Interviewer: How does a nanobody grip a helical surface where acidic side chains crowd around hydrophobic ones? The target is the mRNA interferase YoeB from the Microgenomates group.

Target sequence: MIAKFSPQLQKELEKIYQKEKKLSDRIEKQIELFEENSKHPSLRTHKLSGNLKDMWSISVTSSMRMIYMKLDEDNALFVKIGTHDEVYEK

Starting nanobody, numbered sequentially rather than by an antibody scheme: QVQLVESGGGLVRTGGSLRLSCAASGSTIRNYRVKWYRQAPGLQREWIATILTDGSVSYASSVEGRFTGSRENEETVYLYLNNLEPEDTAVYYCEVYIIVVGRSYWGQGTQVTVSS

Modelled complex:
């Protein structure tokens, strides 16, 4: 799976890189793992429902997740990162 | 800013060996996938190996069995070049793509020259 990032998320990720080193390192590790095996158990991947149907979630930390959509069988577009409340409220 | 530096190139005879190094300044290389490329004069840059953060390595068929990628410490990634042939003569580069920055970083390269 190839991970792509929306422009807005990429800007947010760059801010994390500058201000939150541990979270930045964790994002790098989880995205590498996703690209190697998007079904790896540590990702805790699951499909969302309701207004977020056709979107998927992976774990970054115990409290933080990233949301993506499948563009096709080989490509995923990540669009959001946040806590459970921040991600699922939208 | 991340700066990559390759080292360990040189002149070696056919059948010889070299160890290339890739090091980063401004960040810890252990957190990133490292890719090795080479470019011979007049040819396009060729991917030769990818070293994942967990230390597993994939290779191009042209070098598999002769080259070995390794993470031996948190600051440096190595590429061992064995059984070198004149066709292996090239400038060797390492590349890191940092997802949270959205940018690739390249070193300036290290020359490997294999004489017959």
């Amino acid at each position: 799976m190839i991970a792509k990032f929306s422009p807005q998320l990429q800007k947010e990720l760059e801010k994390i890189y500058q201000k939150e080193k541990k979270l930045s390192d964790r994002i790098e590790k989880q995205i590498e793992l996703f690209e190697e095996n998007s079904k790896h158990p540590s990702l805790r991947t699951h499909k969302l429902s309701g207004n977020l149907k056709d979107m998927w979630s992976i774990s970054v930390t115990s409290s933080m997740r990233m949301i993506y959509m499948k563009l096709d069988e080989d490509n995923a577009l990540f669009v959001k990162i946040g806590t459970h409340d921040e991600v699922y409220e939208k | 800013q991340v700066q990559l530096v390759e080292s360990g190139g040189g002149l070696v005879r056919t059948g010889g060996s070299l160890r290339l190094s890739c090091a980063a300044s401004g960040s810890t290389i252990r957190n990133y996938r490292v890719k090795w490329y080479r470019q011979a004069p007049g040819l396009q840059r060729e991917w030769i190996a990818t070293i994942l953060t967990d230390g597993s390595v994939s290779y191009a068929s042209s070098v598999e069995g002769r080259f070995t990628g390794s993470r031996e410490n948190e600051e440096t990634v190595y590429l061992y070049l064995n059984n070198l042939e004149p066709e292996d003569t090239a400038v060797y580069y390492c590349e890191v793509y940092i997802i949270v920055v959205g940018r690739s970083y390249w070193g300036q390269g290290t020359q490997v020259t294999v004489s017959s």

Designer: It must cover the nonpolar patches while accommodating the charges beside them. All structures and binding outcomes here come from computation, not measurement.

Interviewer: Take N31K/Y32G, in the binder's CDR1. N31 hydrogen-bonds to target D25, and Y32 lies against target E28.

Designer: The pair scores below the starting design, which remains the parent, the best so far. No reliable pose emerges, so neither replacement can be singled out.

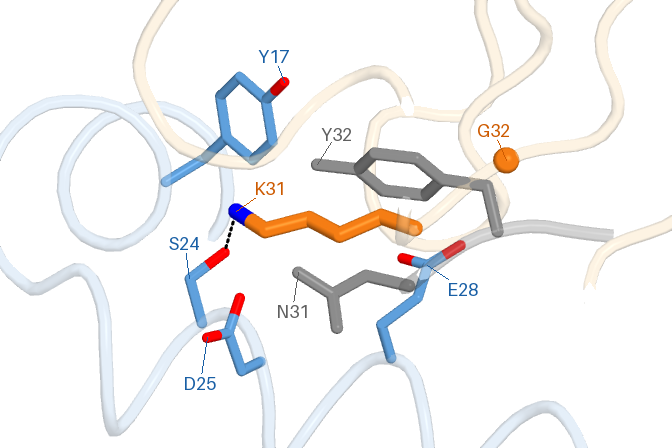
N31K/Y32G near target Y17, S24, D25 and E28, with old side chains gray, new ones orange and target residues blue. In every panel, a dashed line is a polar contact in that particular model; the text counts only contacts that most of the models share.

Interviewer: What about L52Y/I99T? L52 in CDR2 touches target E32 and E36, while I99 in CDR3 meets F5, E28 and I31.

Designer: It is predicted to bind worse, and its placement is uncertain. Threonine may cover the hydrophobic patch poorly, but the tyrosine could also contribute.

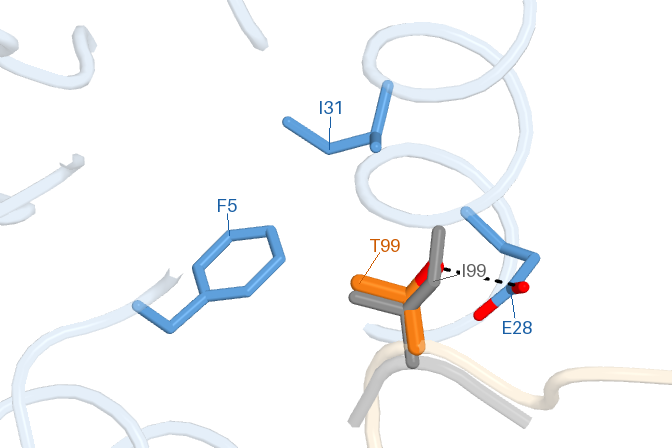
I99T with target F5, E28 and I31.

Interviewer: D54E lengthens a CDR2 residue that only grazes target E32.

Designer: The modelled interface is essentially unchanged, and the parent stays. Glutamate keeps both the charge and the marginal contact.

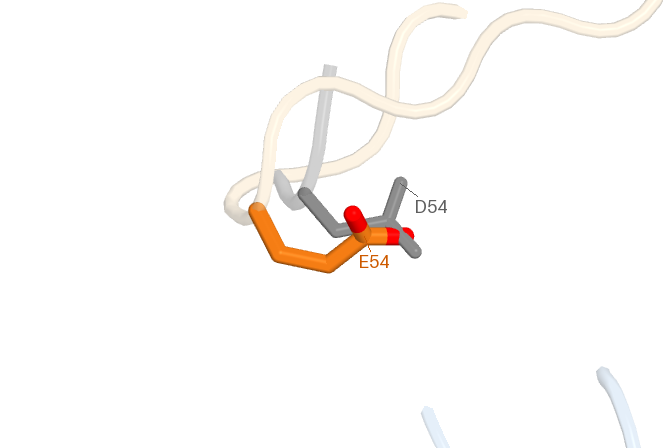
D54E, with no target residue close enough to draw.

Interviewer: D54S/S56R changes that position along with S56, which has no lasting target contact.

Designer: This step is computed to be favorable and gives a new parent. S54 still just brushes E32, while R56 forms a salt bridge with target E36. Both the bridge and the removal of a negative charge plausibly suit this acidic stretch.

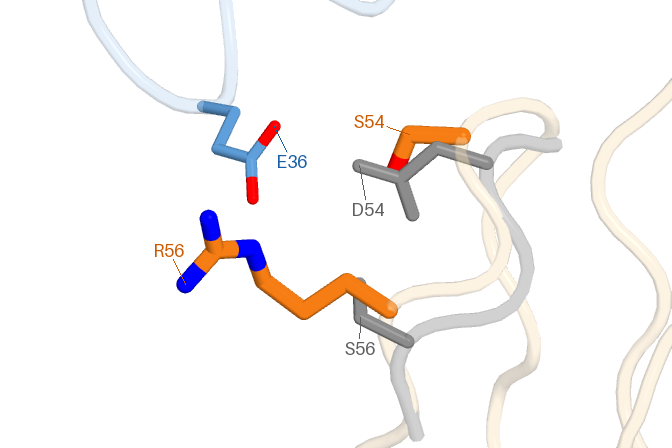
D54S/S56R with target E36.

Interviewer: And I99E/V101L in CDR3? I99 sits against target F5, E28 and I31, and V101 against Y17.

Designer: Predicted binding is far weaker, with no dependable pose. A carboxylate among hydrophobic and acidic neighbors is suspect, though this step cannot separate the replacements.

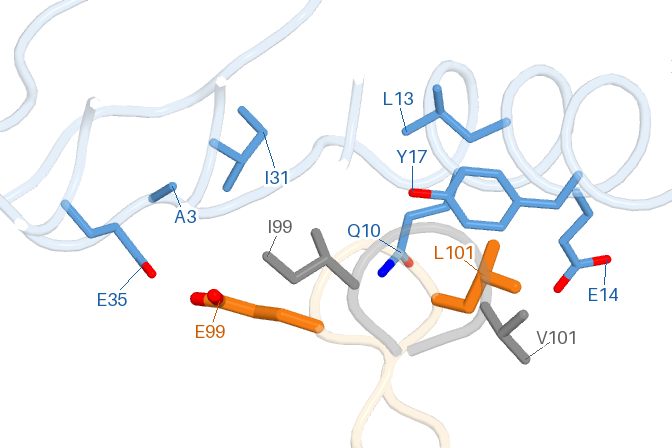
I99E/V101L amid target Q10, L13, E14, Y17, I31 and E35.

Interviewer: T53I removes a CDR2 hydroxyl. T53 rests on target E32 and makes side-chain and backbone hydrogen bonds to it.

Designer: The modelled interface improves, so I53 is carried forward. It keeps the backbone bond and lies across E28, K29 and E32, while binder S54 gains a backbone bond to E32. Charged side chains have nonpolar stems, and covering them apparently outweighs the lost hydrogen bond.

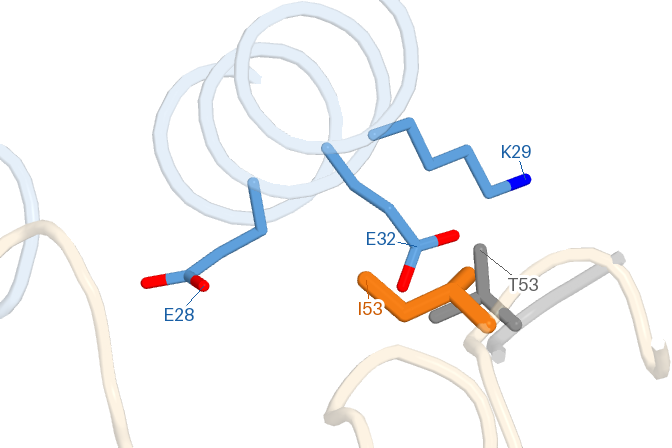
T53I with target E28, K29 and E32.

Interviewer: How does V100L fare? V100 in CDR3 nestles among target L13, Y17, I27 and E28, with backbone bonds to Q10 and E28.

Designer: It scores about level with the parent, so valine stays. Leucine keeps those contacts, reaches I16 and S24, and makes a backbone bond with E14. The pocket seems to accept it without rewarding it.

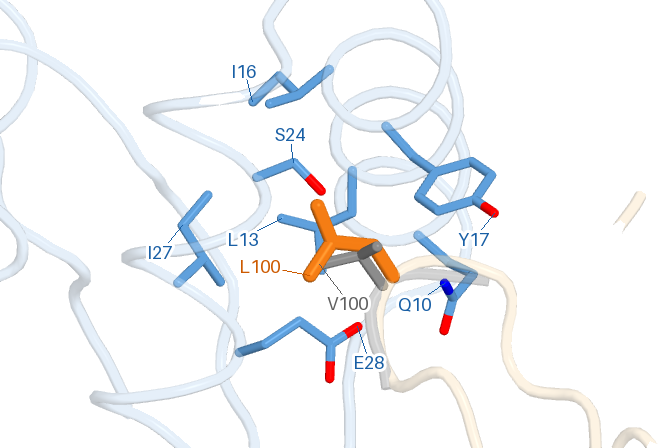
V100L among target Q10, L13, I16, Y17, S24, I27 and E28.

Interviewer: What does I99E do alone, where isoleucine touches target F5, E28 and I31?

Designer: It is computed to be strongly unfavorable. Glutamate still meets E28 and I31 but loses F5 and approaches the like charge of E35, while binder V100 loses target L13. Repulsion and poorer hydrophobic cover are the likely costs.

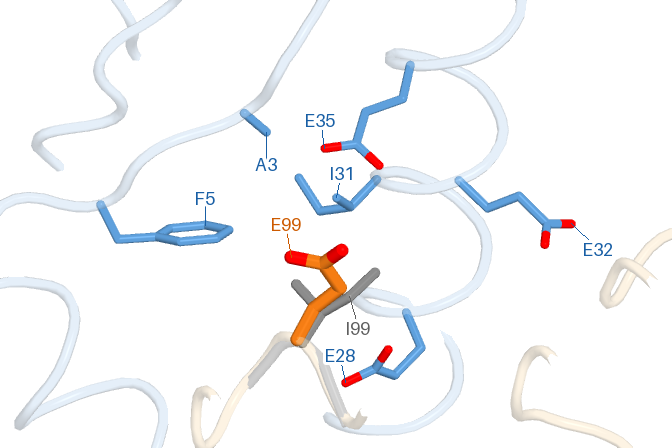
I99E near target F5, E28, I31, E32 and E35.

Interviewer: R33I replaces the CDR1 arginine that forms a salt bridge with target E35.

Designer: The variant scores far below the parent and has no trustworthy pose. Isoleucine cannot pair with a carboxylate, which suggests the bridge is an anchor.

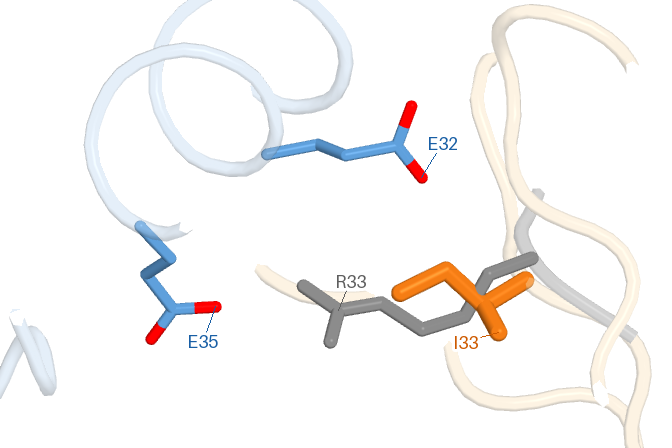
R33I laid onto the earlier design's pose, with target E32 and E35.

Interviewer: V100D changes the valine lying among target L13, Y17, I27 and E28.

Designer: It is predicted to bind much more weakly, and its position on the target is unresolved. Aspartate would probably pay heavily for shedding water in a largely nonpolar pocket beside another acid.

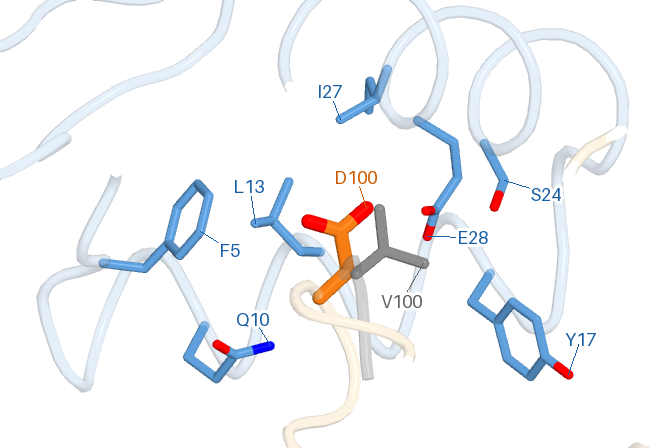
V100D laid onto the earlier design's pose, among target F5, L13, Y17, I27 and E28.

Interviewer: What about S27W, at a CDR1 position with no consistent target contact?

Designer: The modelled interface deteriorates. Tryptophan only skims target Y17, so its bulk seems to gain little, but the contacts do not explain the decline.

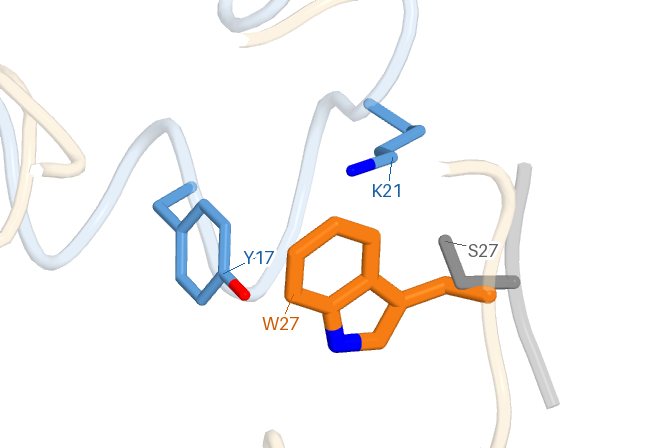
S27W near target Y17 and K21.

Interviewer: V100Y/V101N alters both the pocket valine and its neighbor, which leans on target Y17.

Designer: That is predicted to bind far worse. Y100 touches F5, L13, E14 and Y17 but gives up I27, E28 and the backbone bonds. N101 finds no steady partner, and binder Y32 loses target E28. The ring may be too large for the pocket, although asparagine could share the blame.

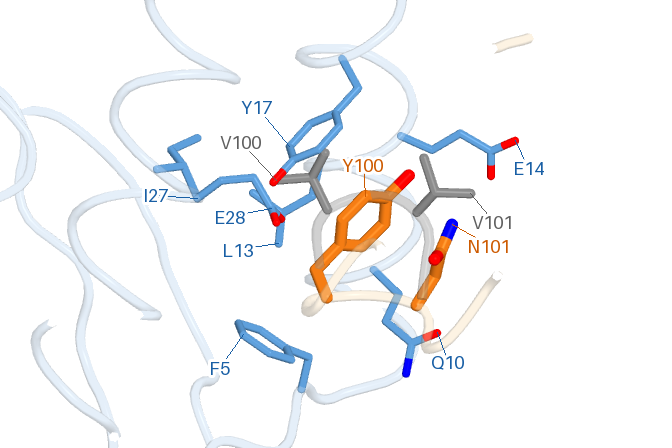
V100Y/V101N with target F5, Q10, L13, E14, Y17, I27 and E28.

Interviewer: I98F changes another CDR3 residue in contact with target Y17.

Designer: It scores well below the parent. Phenylalanine still touches Y17. Elsewhere, binder R33 gains contact with target E32 while S54 loses its bond there. These shifts do not clearly account for so large a drop.

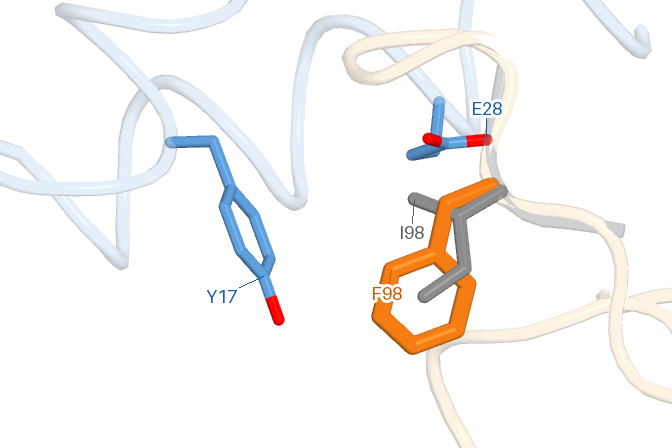
I98F with target Y17 and E28.

Interviewer: And S54F/G102K? S54 has its backbone bond to target E32, and G102 in CDR3 just grazes Q10.

Designer: The modelled interface deteriorates sharply, and no convincing arrangement emerges. Either larger side chain might crowd the interface or distort its loop.

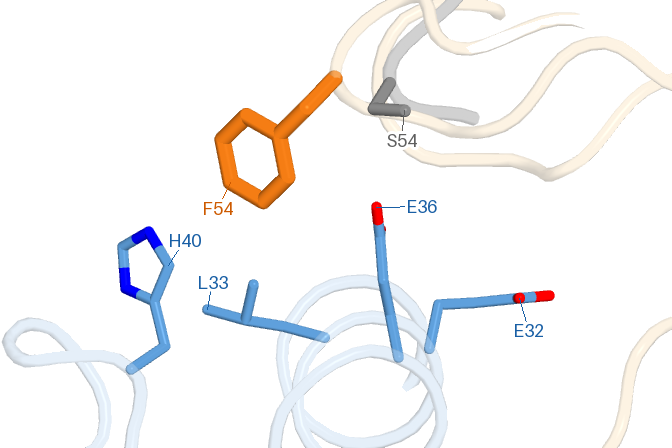
S54F near target E32, L33, E36 and H40.

Interviewer: S27D/N31S returns to CDR1, where S27 lacks a stable partner and N31 touches and hydrogen-bonds to target D25.

Designer: The pair is predicted to bind more tightly and joins the parent. D27 hydrogen-bonds to target Y17 and forms a salt bridge with K21, while S31 keeps the D25 bond. Binder Y32 gains a hydrogen bond to K21, and I98 leaves Y17. The network around this lysine is a plausible reason, though neither replacement is isolated.

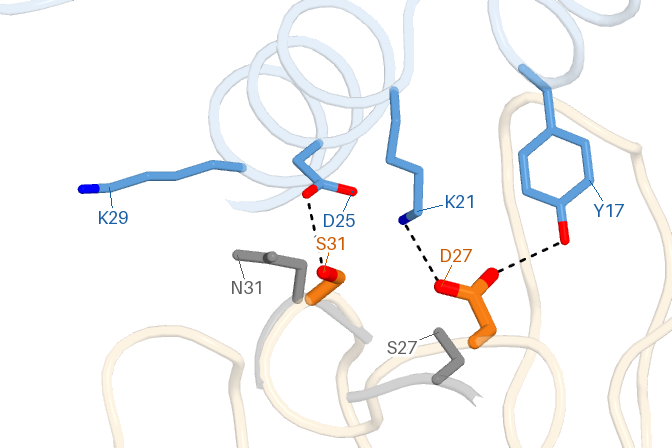
S27D/N31S with target Y17, K21, D25 and K29.

Interviewer: What does I99F do? Isoleucine covers target F5, E28 and I31, with backbone bonds to Q10 and E28.

Designer: It scores above the parent and is kept. Phenylalanine preserves those contacts and extends to E35. A broad, uncharged ring probably covers this patch more fully, which also fits the poorer predictions for variants carrying threonine or glutamate here.

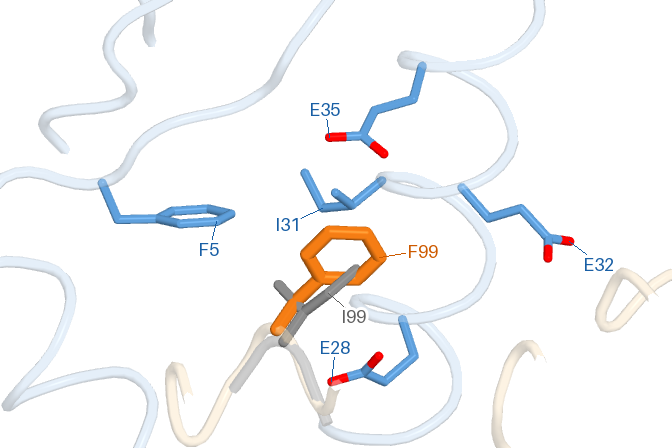
I99F with target F5, E28, I31, E32 and E35.

Interviewer: Which design is best overall?

Designer: The one carrying S27D/N31S/T53I/D54S/S56R/I99F. It is predicted to bind far better than the start, with a confidently modelled interface.

Its sequence: QVQLVESGGGLVRTGGSLRLSCAASGDTIRSYRVKWYRQAPGLQREWIATILISGRVSYASSVEGRFTGSRENEETVYLYLNNLEPEDTAVYYCEVYIFVVGRSYWGQGTQVTVSS

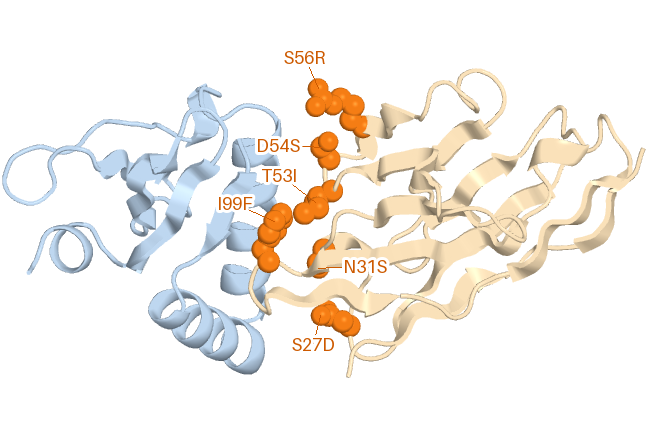
The final complex, with the target pale blue, the binder pale orange and side chains that differ from the start as orange spheres.

Interviewer: So what does this target want from a binder?

Designer: The predictions favor a hydrophobic CDR3 core: phenylalanine at 99 over target F5 and I31, and valine or leucine at 100 among L13, Y17 and I27, with backbone bonds to Q10 and E28. In CDR2, they favor isoleucine at 53 across the stems of E28 and E32.

Around that core, they favor matched charges and hydrogen bonds: binder R33 with target E35, R56 with E36, D27 and Y32 with K21, and S31 with D25. The support for D27, S31 and R56 comes only from paired replacements.

They disfavor acids at 99 or 100, losing R33, tryptophan at 27 and phenylalanine at 98. Large residues at 54 or 102 and tyrosine at 100 also look risky, though each appears only alongside another replacement.